# Tuning a nanobody against a Daphnia SAM domain protein

An arginine on a helix lies at the heart of this site, meeting aliphatic, aromatic and acidic side chains of a nanobody. It belongs to the target, a SAM domain-containing protein from Daphnia.

Target: MPSITKEMNTSGDNLNPAKPKPKATRPKPVYLWTTYDVQKWFRRHCSDFYTVYSDKMIQNGICGRALLRMNDISLERLGIQNAEHREEIWRQITKLRLKADILEMKDMEIRCKLNQEYKA

Starting nanobody: EVQLQASGGGLVQPGGSLRLSCAASGISVSSYLMSWYRQAPGKQREVVATIKSSGSAGYQDSVEGRFTISRDMAKNTVYLQMNSLKPEDTAVYFCNADDGEIDGDEYWGQGTQVTVSS

Predicted complex (target, then binder):
């Protein structure tokens, strides 16, 4: 019944830039990333490997939840046979997990403050 | 307004060459991750080549050694030089600009048809 204090806003204007997107006030949590969101991240942060491995990630349906669980063994099973490539991709995934954890901590802090204001 | 205008496609025989151009306006190609994608009928769109803002390039395995991505900062244009073309390179080719932010802007150009047949 009562809505969340934030409006949910879905933006999908990738192919039509006629209207500028508003600056993101609430970045999408990684565990909600679609396979397309993962591809954008991979293109940006693993660009040396994007052209070689993007198809393997798409074919295996790697969404945000799957990405956060990846390790050296799962990357090898994905078809990434070069150990140096796996190490670098794993490093970028680790950075992503740390950023995601920090954002969750900030969200919990905001919720705690809002709950205190309700009780006042 | 951001626009990416892709051109240079056409009909070519196997072993031939084409150069695709992606003229950008509203953004600087030096500040964006620029890419070429292609889509053959009945297939998913796939990345062919990328060039980072640093100038470092990456290629799909099937085109490495045959295709070269480059840019001309003065013309604000990205190129794809395609040599030793094969029938499997037949597709609509698209250019893409990505500002590199997770929630940032991404732009697509209109496609240009490349057909490789004897």
């Amino acid at each position: 019944m009562p809505s969340i204090t934030k409006e949910m806003n879905t933006s999908g204007d990738n192919l039509n830039p006629a209207k500028p997107k508003p600056k993101a006030t609430r970045p999408k949590p990684v565990y909600l990333w679609t396979t397309y969101d993962v591809q954008k991240w991979f293109r940006r942060h693993c660009s040396d490997f994007y052209t070689v491995y993007s198809d393997k990630m798409i074919q295996n349906g790697i969404c945000g939840r799957a990405l956060l669980r990846m390790n050296d063994i799962s990357l090898e099973r994905l078809g990434i046979q070069n150990a140096e490539h796996r190490e670098e991709i794993w490093r970028q995934i680790t950075k992503l997990r740390l950023k995601a954890d920090i954002l969750e901590m900030k969200d919990m802090e905001i919720r705690c403050k809002l709950n205190q204001e309700y009780k006042a | 307004e951001v626009q990416l205008q892709a051109s240079g496609g056409g009909l070519v025989q196997p072993g031939g060459s084409l150069r695709l151009s992606c003229a950008a306006s509203g953004i600087s190609v030096s500040s964006y991750l620029m890419s070429w994608y292609r889509q053959a009928p009945g297939k998913q769109r796939e990345v062919v080549a990328t060039i980072k803002s640093s100038g470092s390039a990456g290629y799909q395995d099937s085109v490495e050694g045959r295709f070269t991505i480059s840019r001309d900062m003065a013309k604000n244009t990205v190129y794809l030089q395609m040599n030793s073309l094969k029938p499997e390179d037949t597709a609509v080719y698209f250019c893409n600009a990505d500002d590199g932010e997770i929630d940032g802007d991404e732009y697509w150009g209109q496609g240009t048809q490349v057909t490789v047949s004897s």

That arginine, Arg43, initially contacts the binder's Leu33, Tyr37, Asp98 and Glu106. The binder uses both its framework and its binding loops, CDR1 to CDR3. All structures and binding outcomes here are computed predictions, not measurements. Each mutant is made from the best design so far, and its replacements carry forward only if it improves on that design.

## 1. G58Q and E101W

Is predicted binding better after G58Q and E101W, or not? It's worse. Gly58 in CDR2 grazes target Thr51, and Glu101 in CDR3 grazes target Arg44. The mutant cannot be placed reliably, and such faint contacts don't explain why.

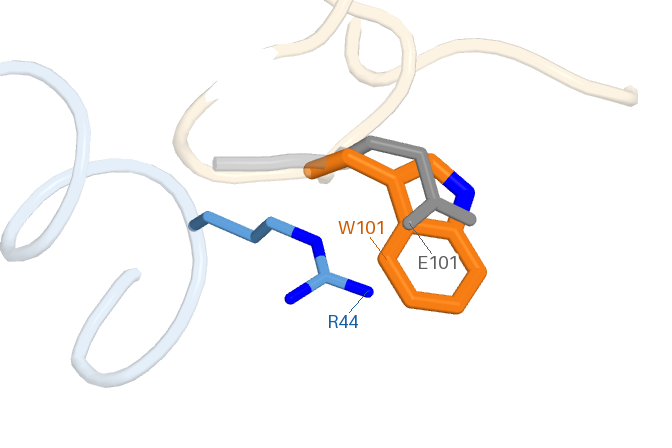
E101W overlaid on the earlier pose beside target Arg44, with the old side chain gray, the new one orange and the target blue. Dashes in these pictures mark polar contacts in a single prediction; the description keeps to bonds found in a majority of the models.

## 2. K52Q

The K52Q mutant and the starting design are predicted to bind about equally: true or false? False; the mutant does worse. Lys52 in CDR2 hydrogen-bonds to target Ser47 and forms a salt bridge with target Asp48. Neutral glutamine cannot keep that bridge, which may be why no dependable pose emerges.

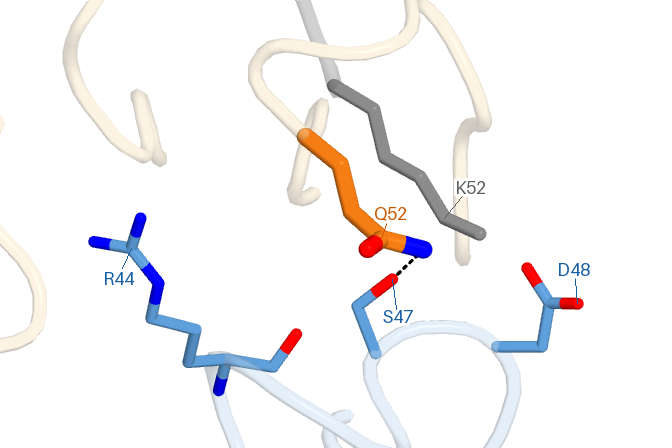
K52Q beside target Arg44, Ser47 and Asp48.

## 3. D103Y and G104Q

Do D103Y and G104Q make a stronger or weaker binder? Weaker, by prediction. In CDR3, Asp103 only brushes target Ala24, and Gly104 has no lasting contact. The mutant's placement is uncertain; added bulk may disturb the loop's shape.

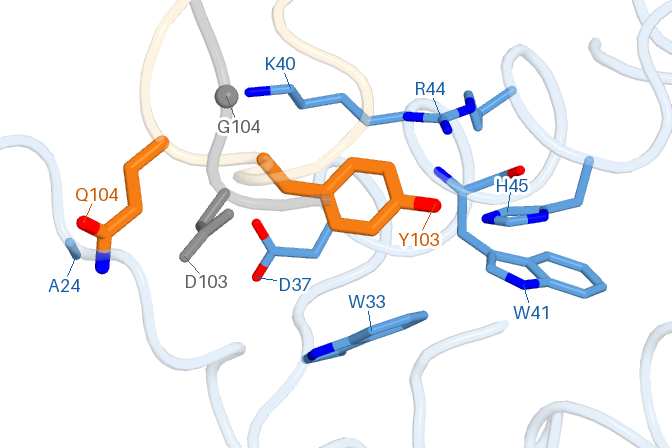
D103Y and G104Q with target Ala24, Trp33, Asp37, Lys40, Trp41, Arg44 and His45.

## 4. D103G and D105P

Is modelled binding better after D103G and D105P? Better, yes, and both are kept. The new CDR3 residues merely skim target Lys40, but the binder shifts. Its Asp98 gains a salt bridge to Lys40, and its Ile102 settles against target Asp37. Meanwhile, binder Thr50 stops packing against target Thr51, and binder Lys52 loses its bridge to target Asp48. Flexible glycine and rigid proline may together reshape the loop.

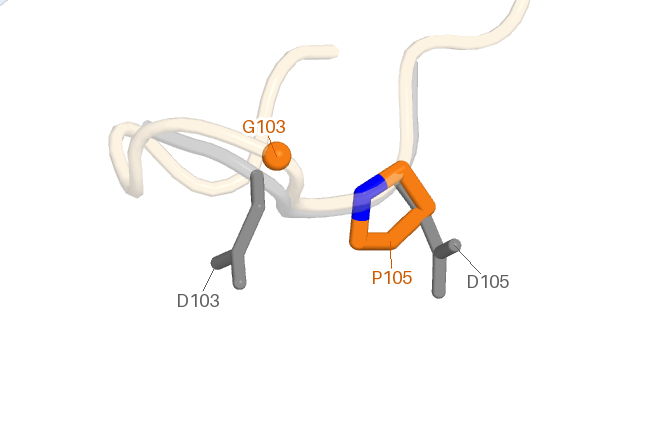
D103G and D105P, with the old binder overlaid on the new pose.

## 5. L33Q and S56P

L33Q with S56P leaves predicted binding about the same: true or false? False; it gets worse, with no trustworthy pose. Leu33 in CDR1 rests against target Arg43, while Ser56 in CDR2 hardly reaches target Asp48. Polar glutamine may suit arginine's hydrocarbon stem less well, or proline may distort CDR2.

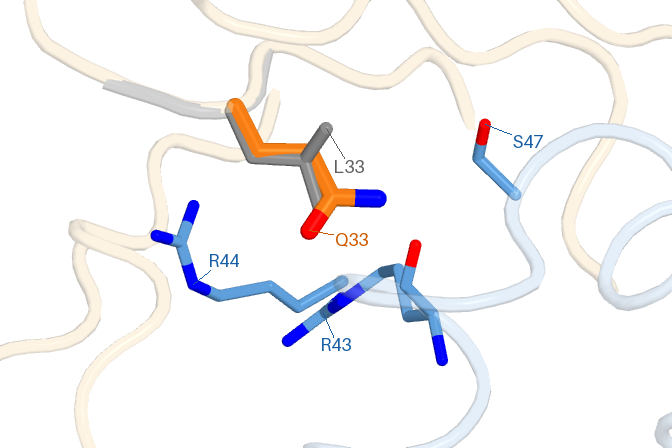
L33Q overlaid on the earlier pose, with target Arg43, Arg44 and Ser47.

## 6. E101D

Is the E101D mutant stronger or weaker than the best design so far? Its predicted binding is weaker. Binder Glu101 hydrogen-bonds through its backbone to target Lys40. Aspartate keeps both backbone and charge, so that contact doesn't explain why the mutant lacks a reliable pose.

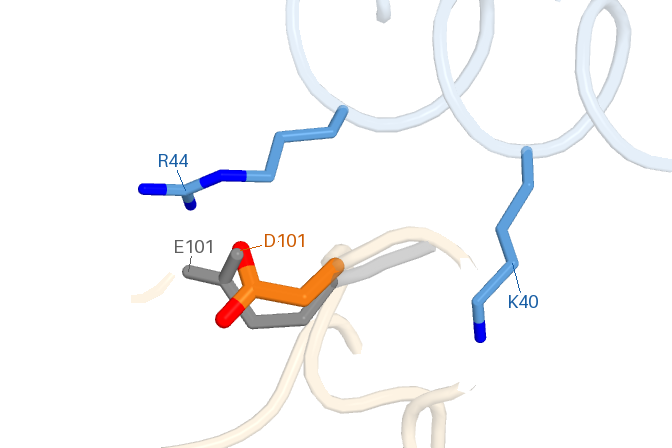
E101D overlaid on the earlier pose, with target Lys40 and Arg44.

## 7. Y59Q

Does Y59Q improve computed binding, or not? No, it's far worse. Tyr59 in CDR2 makes a backbone hydrogen bond to target Thr51, whereas the mutant finds no convincing position. Glutamine has the same backbone, so perhaps the tyrosine ring helps hold this stretch in place.

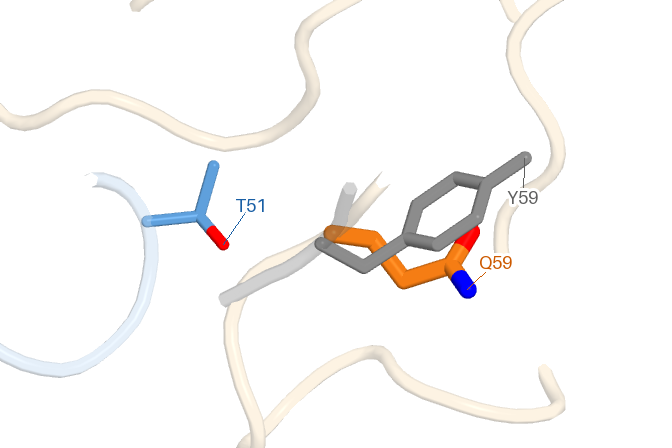
Y59Q overlaid on the earlier pose, with target Thr51.

## 8. G58A

Is it true that G58A leaves predicted binding about level? No; the mutant does better, and the replacement stays. Binder Gly58 only grazes target Thr51, but alanine nestles against target Ser47 and Asp48. Its methyl group plausibly fills a small gap, perhaps too small for the glutamine of mutant 1.

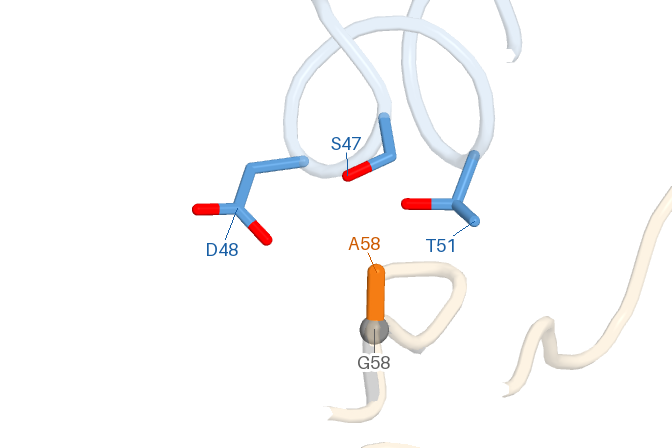
G58A with target Ser47, Asp48 and Thr51, the old binder overlaid on the new pose.

## 9. A57V and D98S

Is binding stronger or weaker with A57V and D98S? Far weaker, the model predicts, and it offers no clear pose. Binder Ala57 just brushes target Asp48, while binder Asp98 forms salt bridges with target Lys40 and Arg43. Losing that charge is a likely cause, though the bulkier valine may contribute.

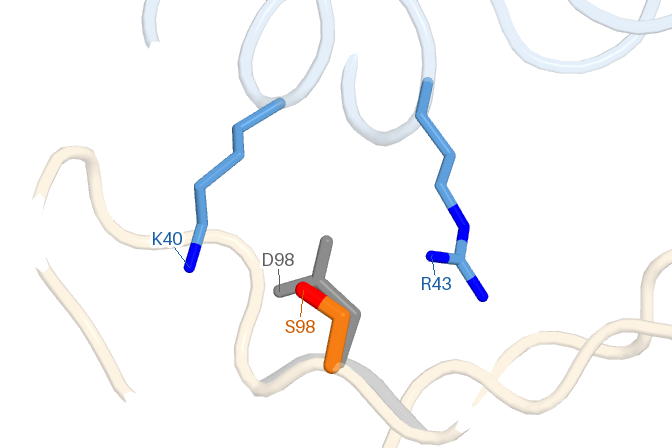
D98S overlaid on the earlier pose, with target Lys40 and Arg43.

## 10. I102L

Is predicted binding better after I102L? No, it's far worse. Ile102 in CDR3 lies against target Lys28, Trp33 and Asp37. Leucine is equal in size and similarly hydrophobic, yet gives no dependable pose, suggesting that where the side chain branches matters.

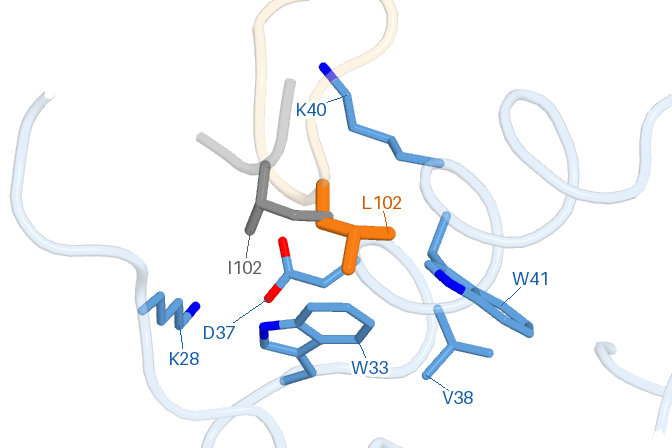
I102L overlaid on the earlier pose, with target Lys28, Trp33, Asp37 and their neighbours.

## 11. G103T

The G103T mutant matches the best design so far: true or false? False; its computed binding is far worse. Binder Gly103 makes only glancing contact with target Asp37, and the mutant's position is unresolved. Threonine's branched side chain may fit this turn of the loop poorly.

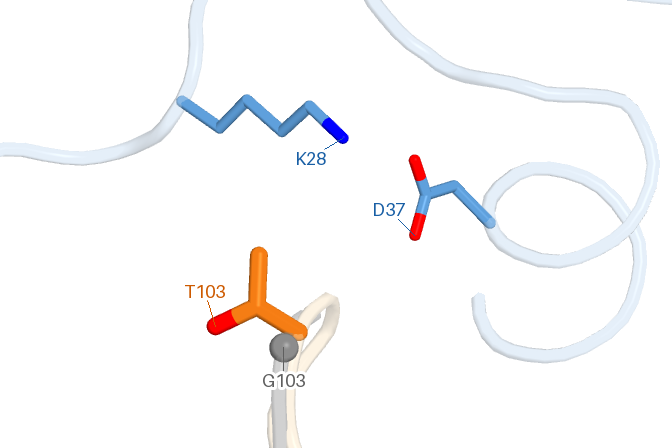
G103T overlaid on the earlier pose, with target Lys28 and Asp37.

## 12. D99N

Does D99N strengthen or weaken predicted binding? Neither; it's about on par, so aspartate stays. Binder Asp99 forms a salt bridge with target Lys40, whereas asparagine only skims target Lys40 and Arg44. Binder Ala58 also loses its packing against target Ser47. This bridge seems dispensable, perhaps because binder Asp98 also pairs with Lys40.

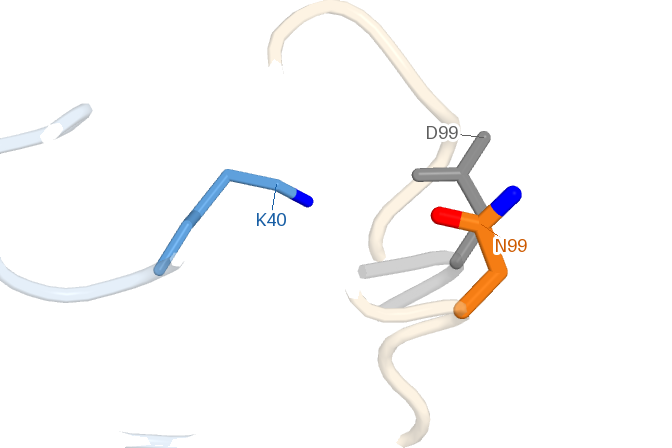
D99N beside target Lys40.

## 13. K52Q

Is modelled binding better after K52Q on the present design? Better, yes, and it carries forward. Binder Gln52 keeps the hydrogen bond to target Ser47 and adds one to the backbone of target Arg44, although binder Asn96 loses its bond to target Arg43. Unlike in mutant 2, lysine has no salt bridge left to lose, which may explain the reversal.

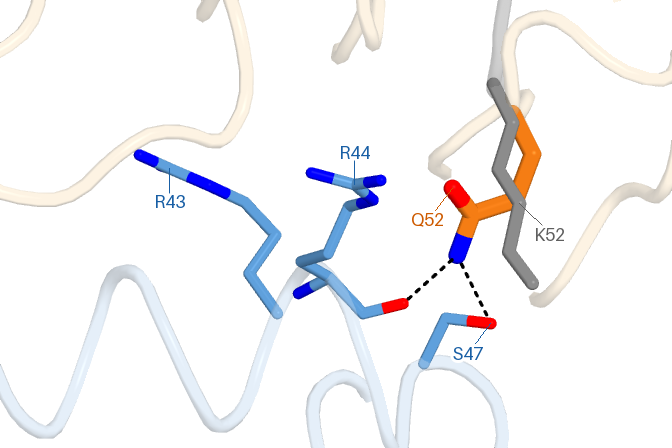
K52Q beside target Arg43, Arg44 and Ser47.

## 14. Y59W and G100S

Y59W with G100S makes little difference to predicted binding: true or false? False; it's far worse, with no credible pose. Binder Tyr59 and Gly100 make backbone hydrogen bonds to target Thr51 and Arg44, respectively. Either a larger ring or the loss of glycine's flexibility could misalign them.

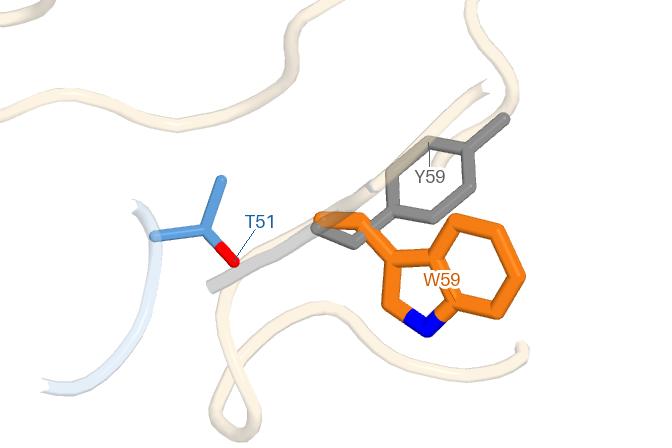
Y59W overlaid on the earlier pose, with target Thr51.

## 15. L33I and E101D

Do L33I and E101D give a stronger or weaker binder? Stronger, by prediction, and both are kept. Like their predecessors, binder Ile33 rests against target Arg43 and Arg44, and binder Asp101 makes a backbone bond to target Lys40 and a salt bridge to Arg44. The pose shifts, and binder Gln52 loses its bonds to target Arg44 and Ser47. These contacts don't explain the gain. Since E101D alone hurts in mutant 6, its partner or the intervening replacements probably matter.

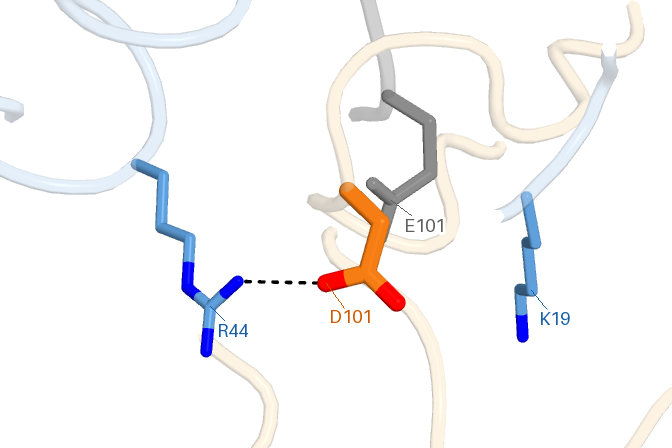
E101D with target Lys19 and Arg44.

## 16. T50D and G104T

Is computed binding better after T50D and G104T, or not? It's far worse. Binder Thr104 keeps glycine's backbone bond to target Lys40 and adds a side-chain bond, while binder position 50 remains in light contact with target Arg43, Tyr50 and Thr51. But the binder shifts: although its Gln52 now leans on target Ser47, its Ala58 leaves target Ser47 and Asp48, and its Asp61 leaves target Val52. The lost packing may outweigh the gains.

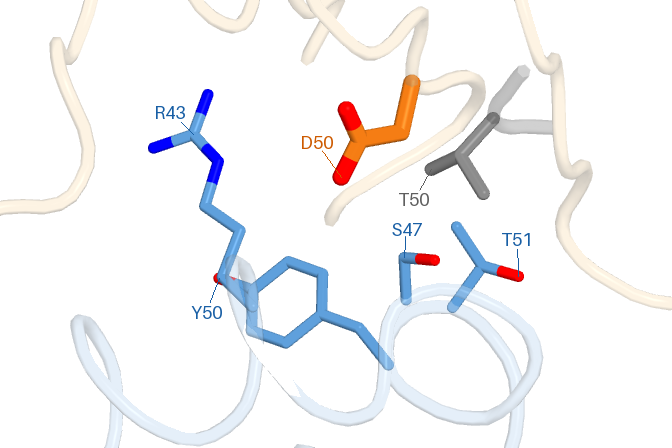
T50D beside target Arg43, Ser47, Tyr50 and Thr51.

## 17. D101Y and G103P

With D101Y and G103P, predicted binding roughly equals that of the best design so far: true or false? True, so neither is adopted. Binder Tyr101 keeps the backbone bond to target Lys40 but trades its salt bridge for packing against target Lys21, Lys23 and Arg44. Where binder Gly103 grazes target Asp37 and Lys40, proline rests on target Pro27 and Lys28. The pose shifts, and binder Asp98 and Ile102 gain contacts too. The new packing may simply offset the lost charge pair.

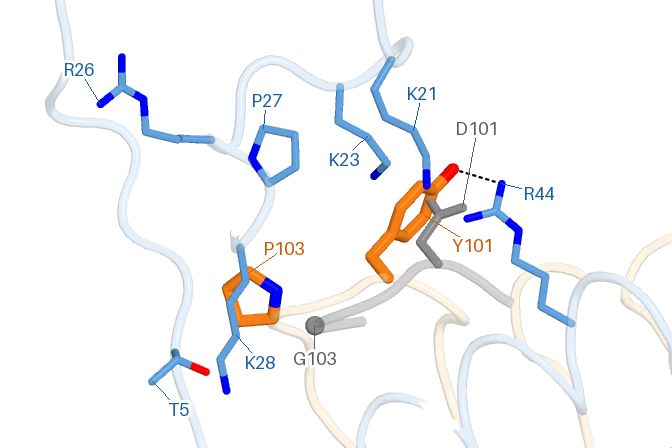
D101Y and G103P with target residues including Lys21, Lys23, Pro27, Lys28 and Arg44.

## 18. D98S

Is the D98S mutant a stronger or weaker binder? Weaker, the model predicts. Binder Ser98 hydrogen-bonds to target Arg43 but gives up aspartate's packing there and its salt bridges to target Lys40 and Arg43. Made alone, this replacement points to the value of a negative charge here.

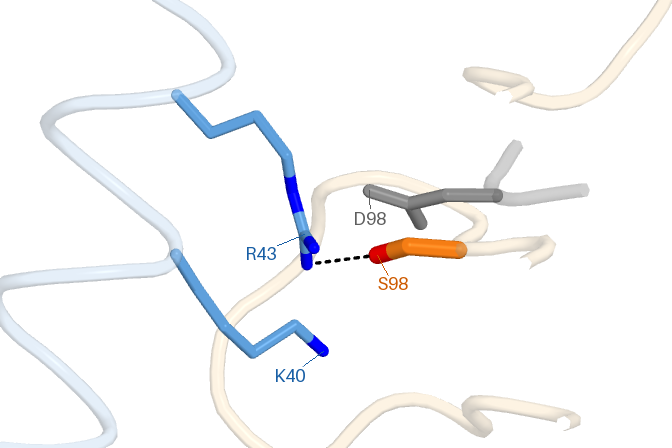
D98S beside target Lys40 and Arg43.

## What this target wants

The best design overall is mutant 15, which carries L33I, K52Q, G58A, E101D, D103G and D105P and is predicted to bind far better than the start.

Its sequence: EVQLQASGGGLVQPGGSLRLSCAASGISVSSYIMSWYRQAPGKQREVVATIQSSGSAAYQDSVEGRFTISRDMAKNTVYLQMNSLKPEDTAVYFCNADDGDIGGPEYWGQGTQVTVSS

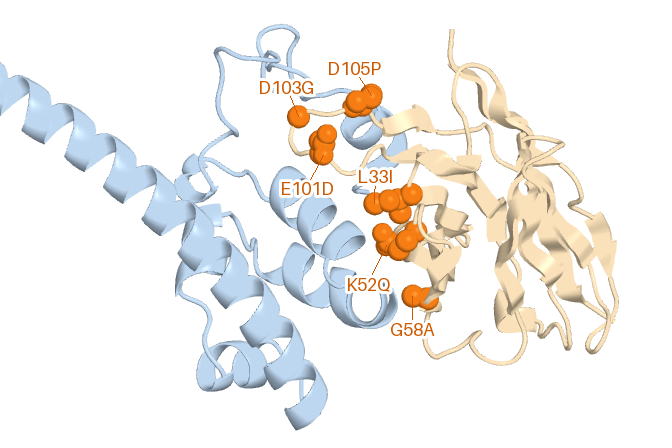
The whole final complex, with the target pale blue, the binder pale orange and side chains that differ from the start as orange spheres.

The predictions favor an acidic CDR3 facing target Lys40, Arg43 and Arg44. Binder Asp98 has the clearest support. The charge of Asp99 appears optional, that of Asp101 can apparently be traded for packing, and Glu106 is untested.

They also favor closely fitted packing from the binder: isoleucine rather than leucine at 102, a small alanine at 58, and probably an aliphatic residue at 33. Tyr59 is best retained, and glutamine suits 52 once lysine's salt bridge is gone. Framework Tyr37, Val47 and Asp61 complete the interface around target Tyr50, Thr51 and Val52, though none is varied.

The predictions disfavor serine at binder position 98, glutamine at 59 and threonine at 103. Replacing binder Gly100 or Gly104 also looks risky, although that evidence comes only from paired replacements. These preferences depend on context, so a rejected replacement can deserve another try after the pose moves.